Client: The target is the pyruvate dehydrogenase E1 component subunit beta from Enterobacteriaceae.

Target sequence: MPGAVITLREGRDIALVATGSTVHEIVDAAELLAEQGIEAKVVSVPSIRPCDTQALLAALQGCRAVITVEEHNVNGGLGSLVAEVLAEGGAGIPLKRLGIPDGEYAAAADRGWLRQHHGFDAPAIAALARTLG

Starting nanobody, numbered sequentially along the chain: EVQLVESGGGQVETGGSLRLSCQASGSISSIKLMAWFRQRPGKEREFVATIGSKSGRTTYGSSVKGRFTISRDNAKSTVYLQMNSLKPEDTAVYYCYALGKWDQSWGQGTQVTVSS

Predicted complex (target, then binder):
């Protein structure tokens, strides 16, 4: 389903949004948050081009904050798409974007180490979400 | 790789019940969650219910909460969707979904038709 936005877990507090191989990290983060009484919404965006931006906005409405997670640079990827959608939709929802900062490249690095090093493995995502709640 | 096979669809009257089954096979130890989605006529595929593989925690779409129950039988590697108090607007193709660490899988879908 090109451009589909896939809700994997309903919630009403923080929305966790990921693309590609980072989706399992937000699923695990939501489980950690549930242990603390926080009901995170989990949204997978398999493709950012194309993406059903109306469905994405609808999925994020009502949440008090959004965290995006991606293994790519935060600029020009999922985080940028969500930022545009929230801004154009007038949602006023705070956004935190997790990914590889501009100028960094670690092609030979283990994916798990890369996620831990840049703060977007499941424990780090859950910790950030708690500070926003 | 995980393969998913749905069953249990069919025709039922308004107010009736059906139970869908989804049996997973293949690399099932890697599964993080399983879910049911549906595609109503002329609509996009939408979320119905999710169950976490380890925790067993469930969440539901607002249109089905209180009427549908997702459950699992780990010994059979099977996830169920018990659908009660069915309405004509529940008519859809229902899809099983599994998310693993490295992949995701969809079933082929099973038709549920709720007559007036």
């Amino acid at each position: 389903m090109p451009g589909a936005v896939i809700t994997l877990r309903e919630g009403r507090d923080i929305a966790l949004v990921a693309t590609g191989s980072t989706v399992h990290e937000i699923v695990d983060a939501a489980e950690l948050l549930a242990e603390q009484g926080i009901e995170a919404k989990v949204v997978s965006v398999p493709s950012i081009r194309p993406c059903d931006t109306q469905a994405l906005l609808a999925a994020l409405q009502g949440c008090r904050a959004v965290i995006t997670v991606e293994e790519h640079n935060v600029n020009g990827g999922l985080g940028s798409l969500v930022a545009e959608v929230l801004a154009e939709g007038g949602a006023g929802i705070p956004l935190k974007r997790l990914g590889i900062p501009d100028g960094e490249y670690a092609a030979a690095a283990d994916r798990g180490w890369l996620r831990q090093h840049h703060g977007f493995d499941a424990p780090a995502i859950a910790a950030l979400a708690r500070t926003l709640g | 790789e995980v393969q998913l096979v749905e069953s249990g669809g069919g025709q039922v009257e308004t107010g009736g019940s059906l139970r869908l089954s989804c049996q997973a096979s293949g690399s099932i130890s890697s599964i993080k969650l399983m879910a049911w989605f549906r595609q109503r006529p002329g609509k996009e595929r939408e979320f119905v219910a999710t169950i976490g593989s380890k925790s067993g925690r469930t969440t539901y779409g607002s249109s089905v909460k209180g009427r549908f129950t997702i459950s699992r039988d780990n010994a059979k590697s099977t996830v169920y969707l018990q659908m009660n108090s069915l309405k004509p607007e529940d008519t859809a193709v229902y899809y099983c979904y599994a998310l693993g660490k490295w992949d995701q899988s969809w079933g082929q879908g099973t038709q549920v038709t709720v007559s007036s």

Consultant: Every structure and change in binding discussed here is a computational prediction, not an observation.

Client: What happens with R to P at position 57 and W to Y at position 102?

Consultant: This mutant ranks far lower than the start. Binder R57, in CDR2, forms a salt bridge with target E31 and rests against A34, while W102 in CDR3 only grazes target R111. The mutant has no reliable pose. Proline removes the charge and constrains the backbone, a plausible cause, though the substitutions are not separated.

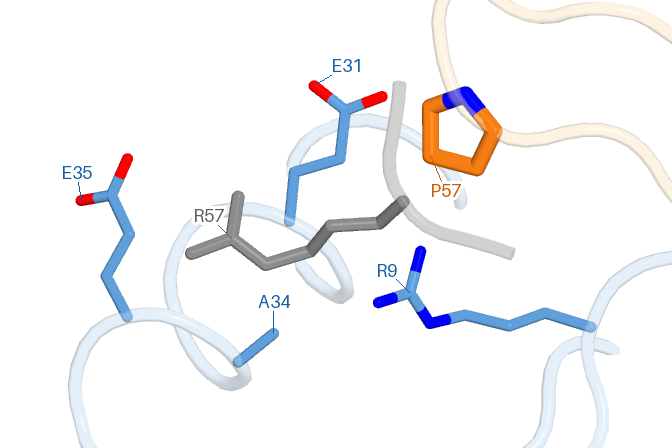
R to P at position 57 near target E31 and A34, with the old side chain gray, the new one orange and target residues blue. Throughout, dashed lines are the polar contacts of just the one model drawn; some don't hold up in repeat predictions, and the text doesn't count them.

Client: How about L to V at position 33, T to F at position 50 and R to H at position 57?

Consultant: They are predicted to impair binding severely. In the start, binder L33 in CDR1 and T50 in CDR2 both lean on target L8, and T50 hydrogen-bonds to its backbone. Phenylalanine lacks that hydroxyl, valine has less reach than leucine, and histidine is a poor stand-in for arginine's charge. With no dependable pose, any of them could be responsible.

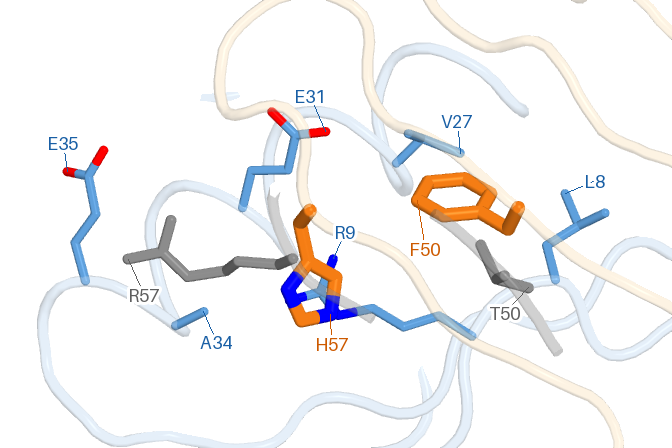
R to H at position 57 and T to F at position 50, with target L8, V27 and E31.

Client: And S to R at position 55, L to Y at position 99 and K to R at position 101?

Consultant: That mutant is much less likely to bind, by the model. Binder S55 in CDR2 hydrogen-bonds to target E31, while in CDR3, L99 lies against target V23 and V27 and K101 against H24. All the replacements are larger, so crowding is possible, but the placement is too uncertain to tell.

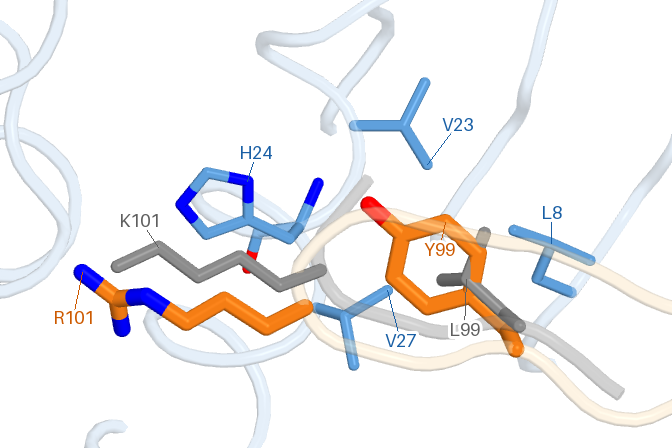
L to Y at position 99 and K to R at position 101, with target V23, H24 and V27.

Client: What about G to L at position 52, S to T at position 55 and G to L at position 100?

Consultant: The set is predicted to destabilize the complex greatly, so the start remains the current lead. Binder G52 in CDR2 hardly reaches target E31, and G100 in CDR3 only brushes H24. Leucines could restrict these loops, and threonine's methyl could disturb the hydrogen bond from position 55, but no convincing pose emerges to show either.

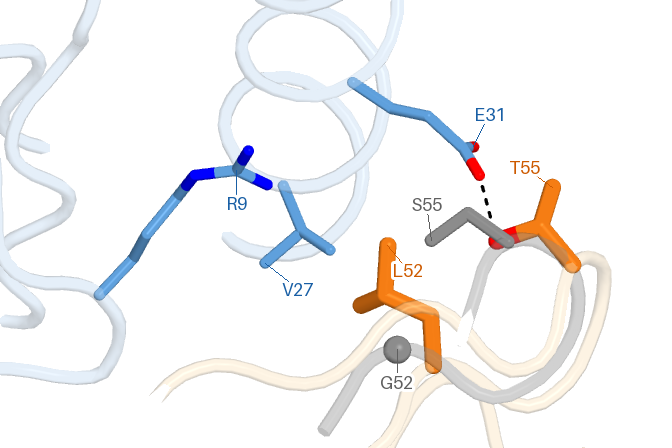
G to L at position 52 and S to T at position 55, with target R9, V27 and E31.

Client: What comes of G to M at position 100, W to Y at position 102 and Q to E at position 104?

Consultant: This mutant ranks higher and becomes the current lead, carrying all three forward. Binder Y102 settles against target S21, where tryptophan only skimmed R111, and binder L33 gains contact with target V27. M100 still just brushes target H24, and position 104 in CDR3 has no lasting contact before or after. The smaller ring may seat better, though its share of the gain is not isolated.

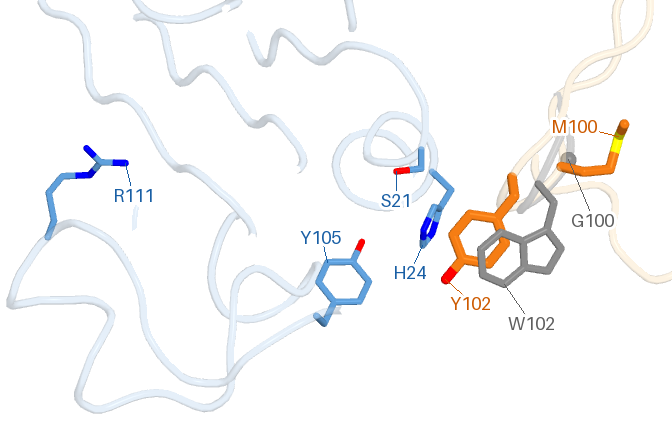
W to Y at position 102 and G to M at position 100, with target S21, H24 and R111.

Client: What does L to M at position 33 do alone?

Consultant: It is predicted to impair binding sharply. Binder L33 sits against target V27 in the current lead, and with methionine there is no trustworthy pose. Both are hydrophobic, so I infer that leucine's branched shape matters here.

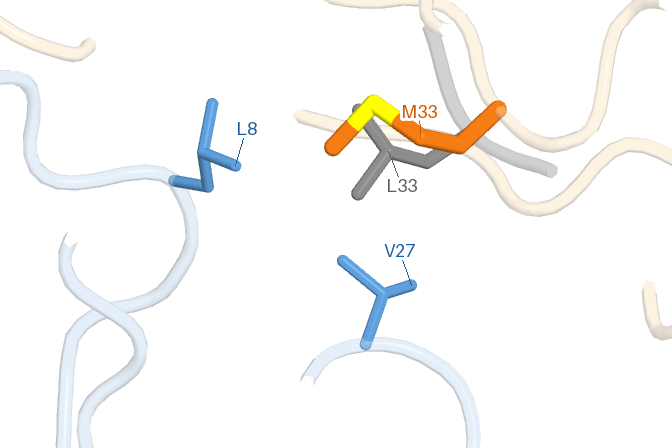
L to M at position 33, with target L8 and V27.

Client: And L to Y at position 33 with L to M at position 99?

Consultant: The pair ranks far lower than the current lead. Both binder leucines touch target V27, and L99 also meets V23. A bulky polar ring and a flexible chain may fit this nonpolar helix surface poorly, although the mutant cannot be placed with confidence.

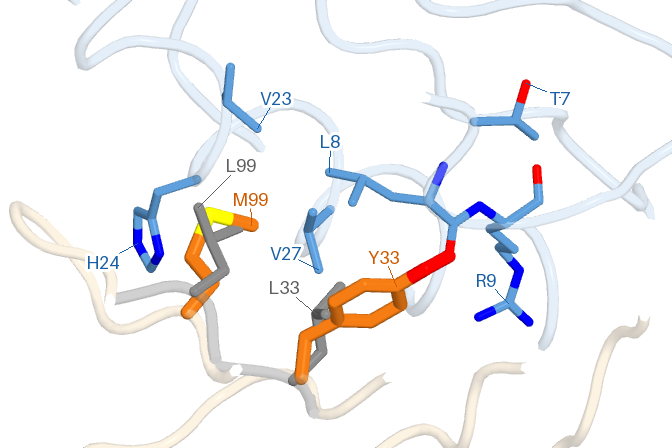
L to M at position 99 and L to Y at position 33, with target L8, V23 and V27.

Client: What about L to Y at position 99 by itself?

Consultant: By the model, it is far less likely to bind. Leucine's contact with target V23 and V27 gives way to an unresolved pose. Either the ring's bulk or a hydroxyl buried among valines could explain that.

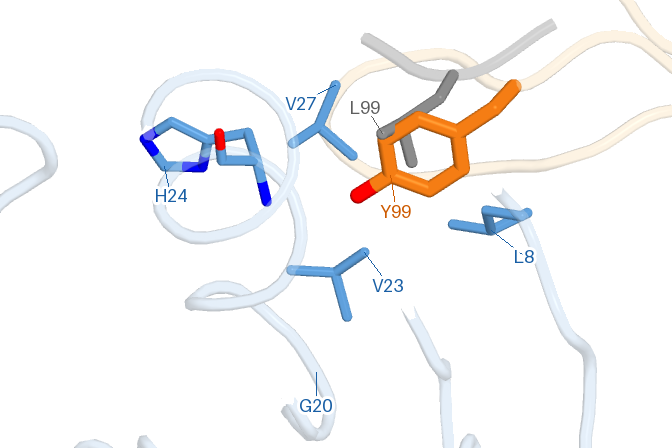
L to Y at position 99, with target V23, H24 and V27.

Client: How do T to S at position 59 and L to F at position 99 fare?

Consultant: They are predicted to stabilize the complex, and both enter the current lead. Binder F99 keeps target V23 and V27 and adds H24. In CDR2, S59 preserves threonine's contact with target R9 and its hydrogen bond to the E10 backbone. Binder R57 also gains target E35, and Y102 gains H24. The credit cannot be divided, but a ring evidently fits at 99, suggesting that tyrosine's trouble is its hydroxyl.

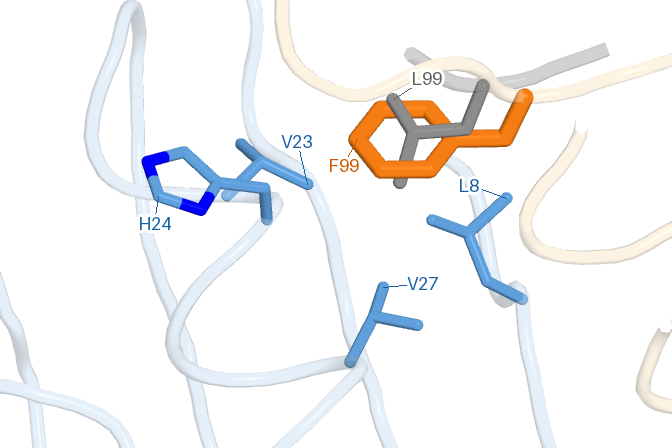
L to F at position 99, with target V23, H24 and V27.

Client: What is the effect of G to F at position 52?

Consultant: It is predicted to improve binding, and F52 joins the current lead. Where glycine scarcely touches target E31, phenylalanine lies against R9, V27 and E31. This substitution comes alone, so it earns the credit, probably by filling vacant space between the valine and the nonpolar stems of the charged side chains.

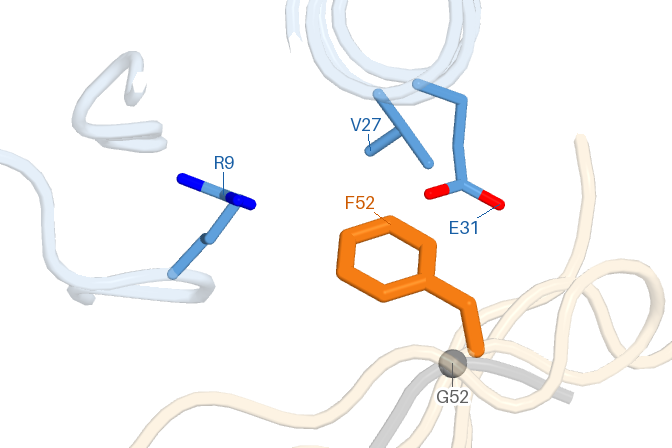
G to F at position 52, with target R9, V27 and E31.

Client: What about T to V at position 50, S to P at position 55 and Y to W at position 102?

Consultant: This mutant ranks far lower. Valine and proline lack the hydroxyls suited to the hydrogen bonds from binder T50 to the target L8 backbone and from S55 to E31. Returning to tryptophan may also cost Y102's fit against target S21 and H24. Without a credible pose, these remain inferences.

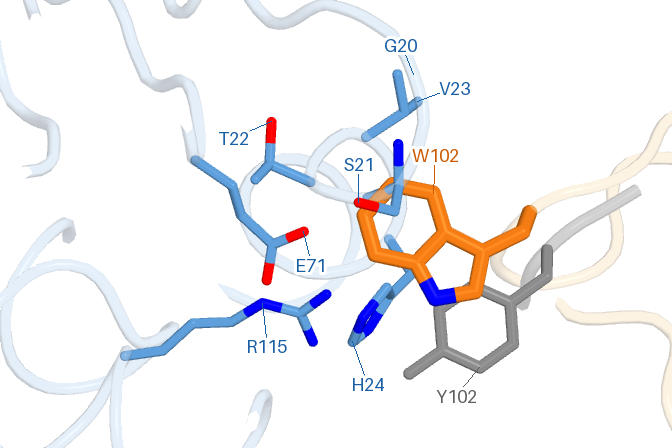
Y to W at position 102, with the mutant laid onto the current lead's pose near target S21 and H24.

Client: And S to G at position 55, F to D at position 99 and Y to V at position 102?

Consultant: Together they are predicted to destabilize the complex severely. Glycine drops the side chain that bonds to target E31, aspartate brings a charge to where F99 covers V23, H24 and V27, and valine removes the ring beside S21 and H24. Each could hurt, and no firm pose distinguishes them.

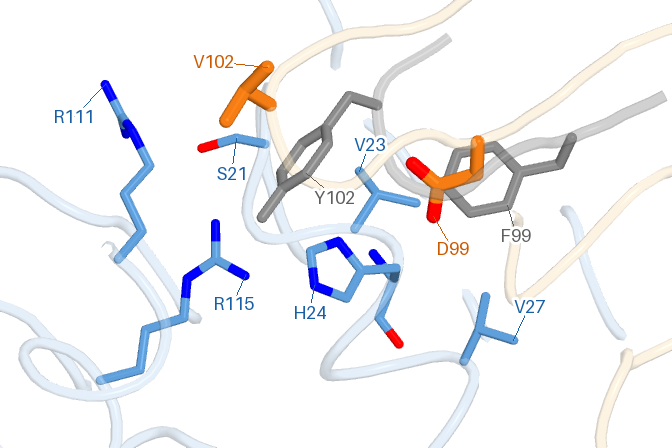
F to D at position 99 and Y to V at position 102, with target S21, V23, H24 and V27.

Client: What follows from F to L at position 52, Y to F at position 97 and E to Y at position 104?

Consultant: The mutant is less likely to bind, by the model. Binder L52 keeps target R9 and E31 but loses V27. F97 in CDR3 rests on target L8 as tyrosine does, and Y104 gives up glutamate's faint touch on I6. Binder R57 loses its salt bridge to target E31. The backbones of binder S53 and K54 now hydrogen-bond to E31, and framework F47 reaches target R9, but these apparently do not compensate.

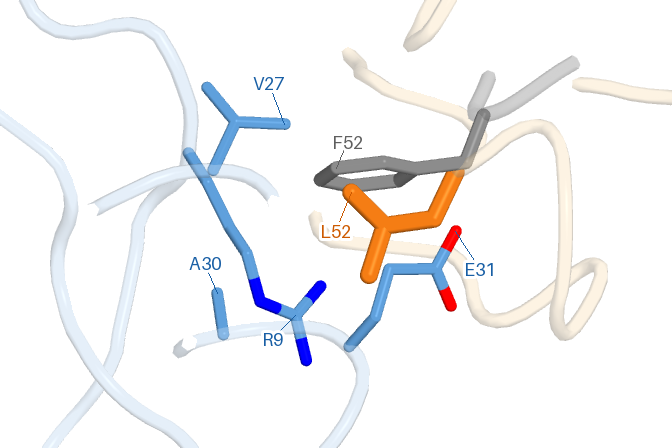
F to L at position 52, with target R9, V27 and E31.

Client: How about K to R at position 32, R to L at position 57 and F to L at position 99?

Consultant: They are predicted to impair binding. In CDR1, R32 keeps lysine's salt bridge to target D28 but loses H24, as does L99. Binder L57 cannot pair with target E31, leaves E35 and only grazes A34. A new hydrogen bond from the binder's S55 backbone to E31 seems too little to offset those losses.

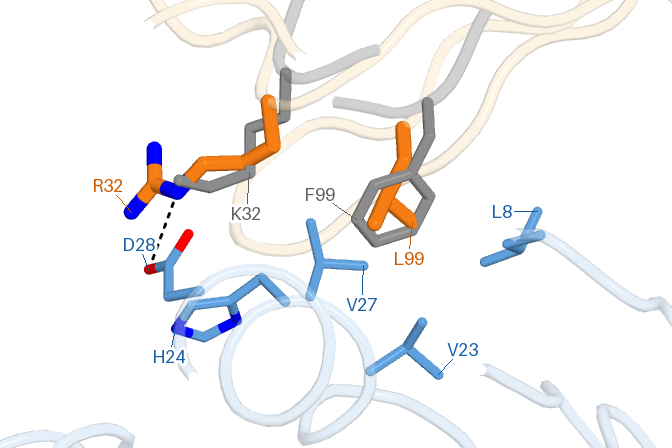
F to L at position 99 and K to R at position 32, with target H24, V27 and D28.

Client: And S to A at position 59 with Y to F at position 97?

Consultant: This pair ranks lower. Binder A59 still touches target R9 but loses the hydrogen bond to the E10 backbone, while F97 stays on L8. Binder F47 and T50 gain target R9 and F52 gains A30, yet the salt bridge from R57 to E31 disappears. That bridge is lost in both mutants with F97, though the contacts do not say why. The added packing seems unable to replace the polar links.

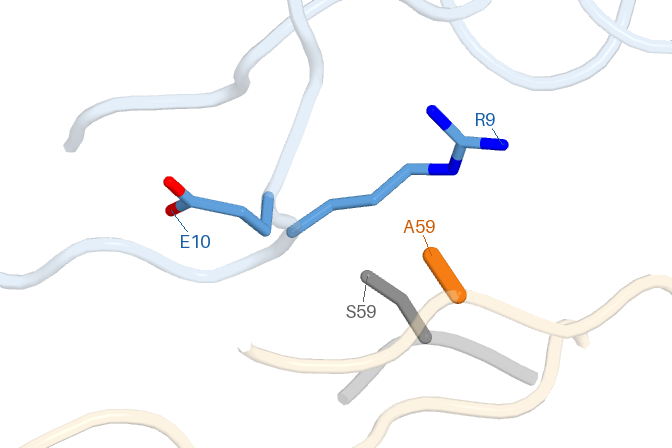
S to A at position 59, with target R9 and E10.

Client: What does Y to P at position 97 do?

Consultant: It is predicted to destabilize the complex. Proline loses tyrosine's contact with target L8, and binder F99 shifts onto L8, abandoning V23, H24 and V27. Y97 may therefore help position CDR3 as well as covering L8.

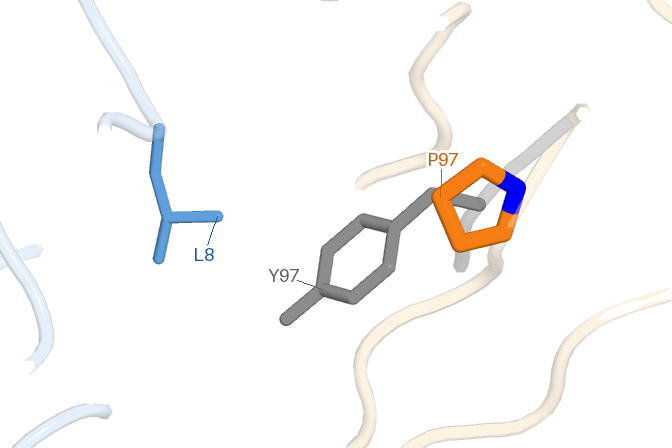
Y to P at position 97, with target L8.

Client: Which design is best overall, and what does this target want?

Consultant: The best is the current lead, with F52, S59, F99, M100, Y102 and E104. It ranks far higher than the start, and its interface is predicted with confidence.

Final sequence: EVQLVESGGGQVETGGSLRLSCQASGSISSIKLMAWFRQRPGKEREFVATIFSKSGRTSYGSSVKGRFTISRDNAKSTVYLQMNSLKPEDTAVYYCYAFMKYDESWGQGTQVTVSS

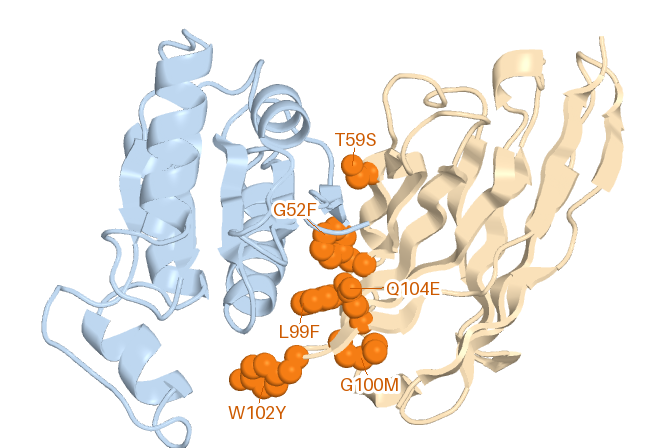
The final complex, with the target pale blue, the binder pale orange and side chains that differ from the start as orange spheres.

The predictions favor close nonpolar cover of the target helix bearing V23, H24 and V27, with leucine at binder position 33, phenylalanine at 52 and 99, and Y102 beside target S21 and H24. Binder Y97 and framework F37 and F47 cover the target strand from I6 to L8, though those framework residues are never varied.

Around this core, the favored designs pair binder K32 with target D28 and R57 with E31, and keep small hydroxyl side chains at 50, 55 and 59 for hydrogen bonds to the L8 backbone, E31 and the E10 backbone. Most of that support comes from combined substitutions, so it is less certain. The clearest things to avoid, by the model, are methionine at 33, tyrosine at 99 and proline at 97, followed by combinations that trade away the polar links for extra packing.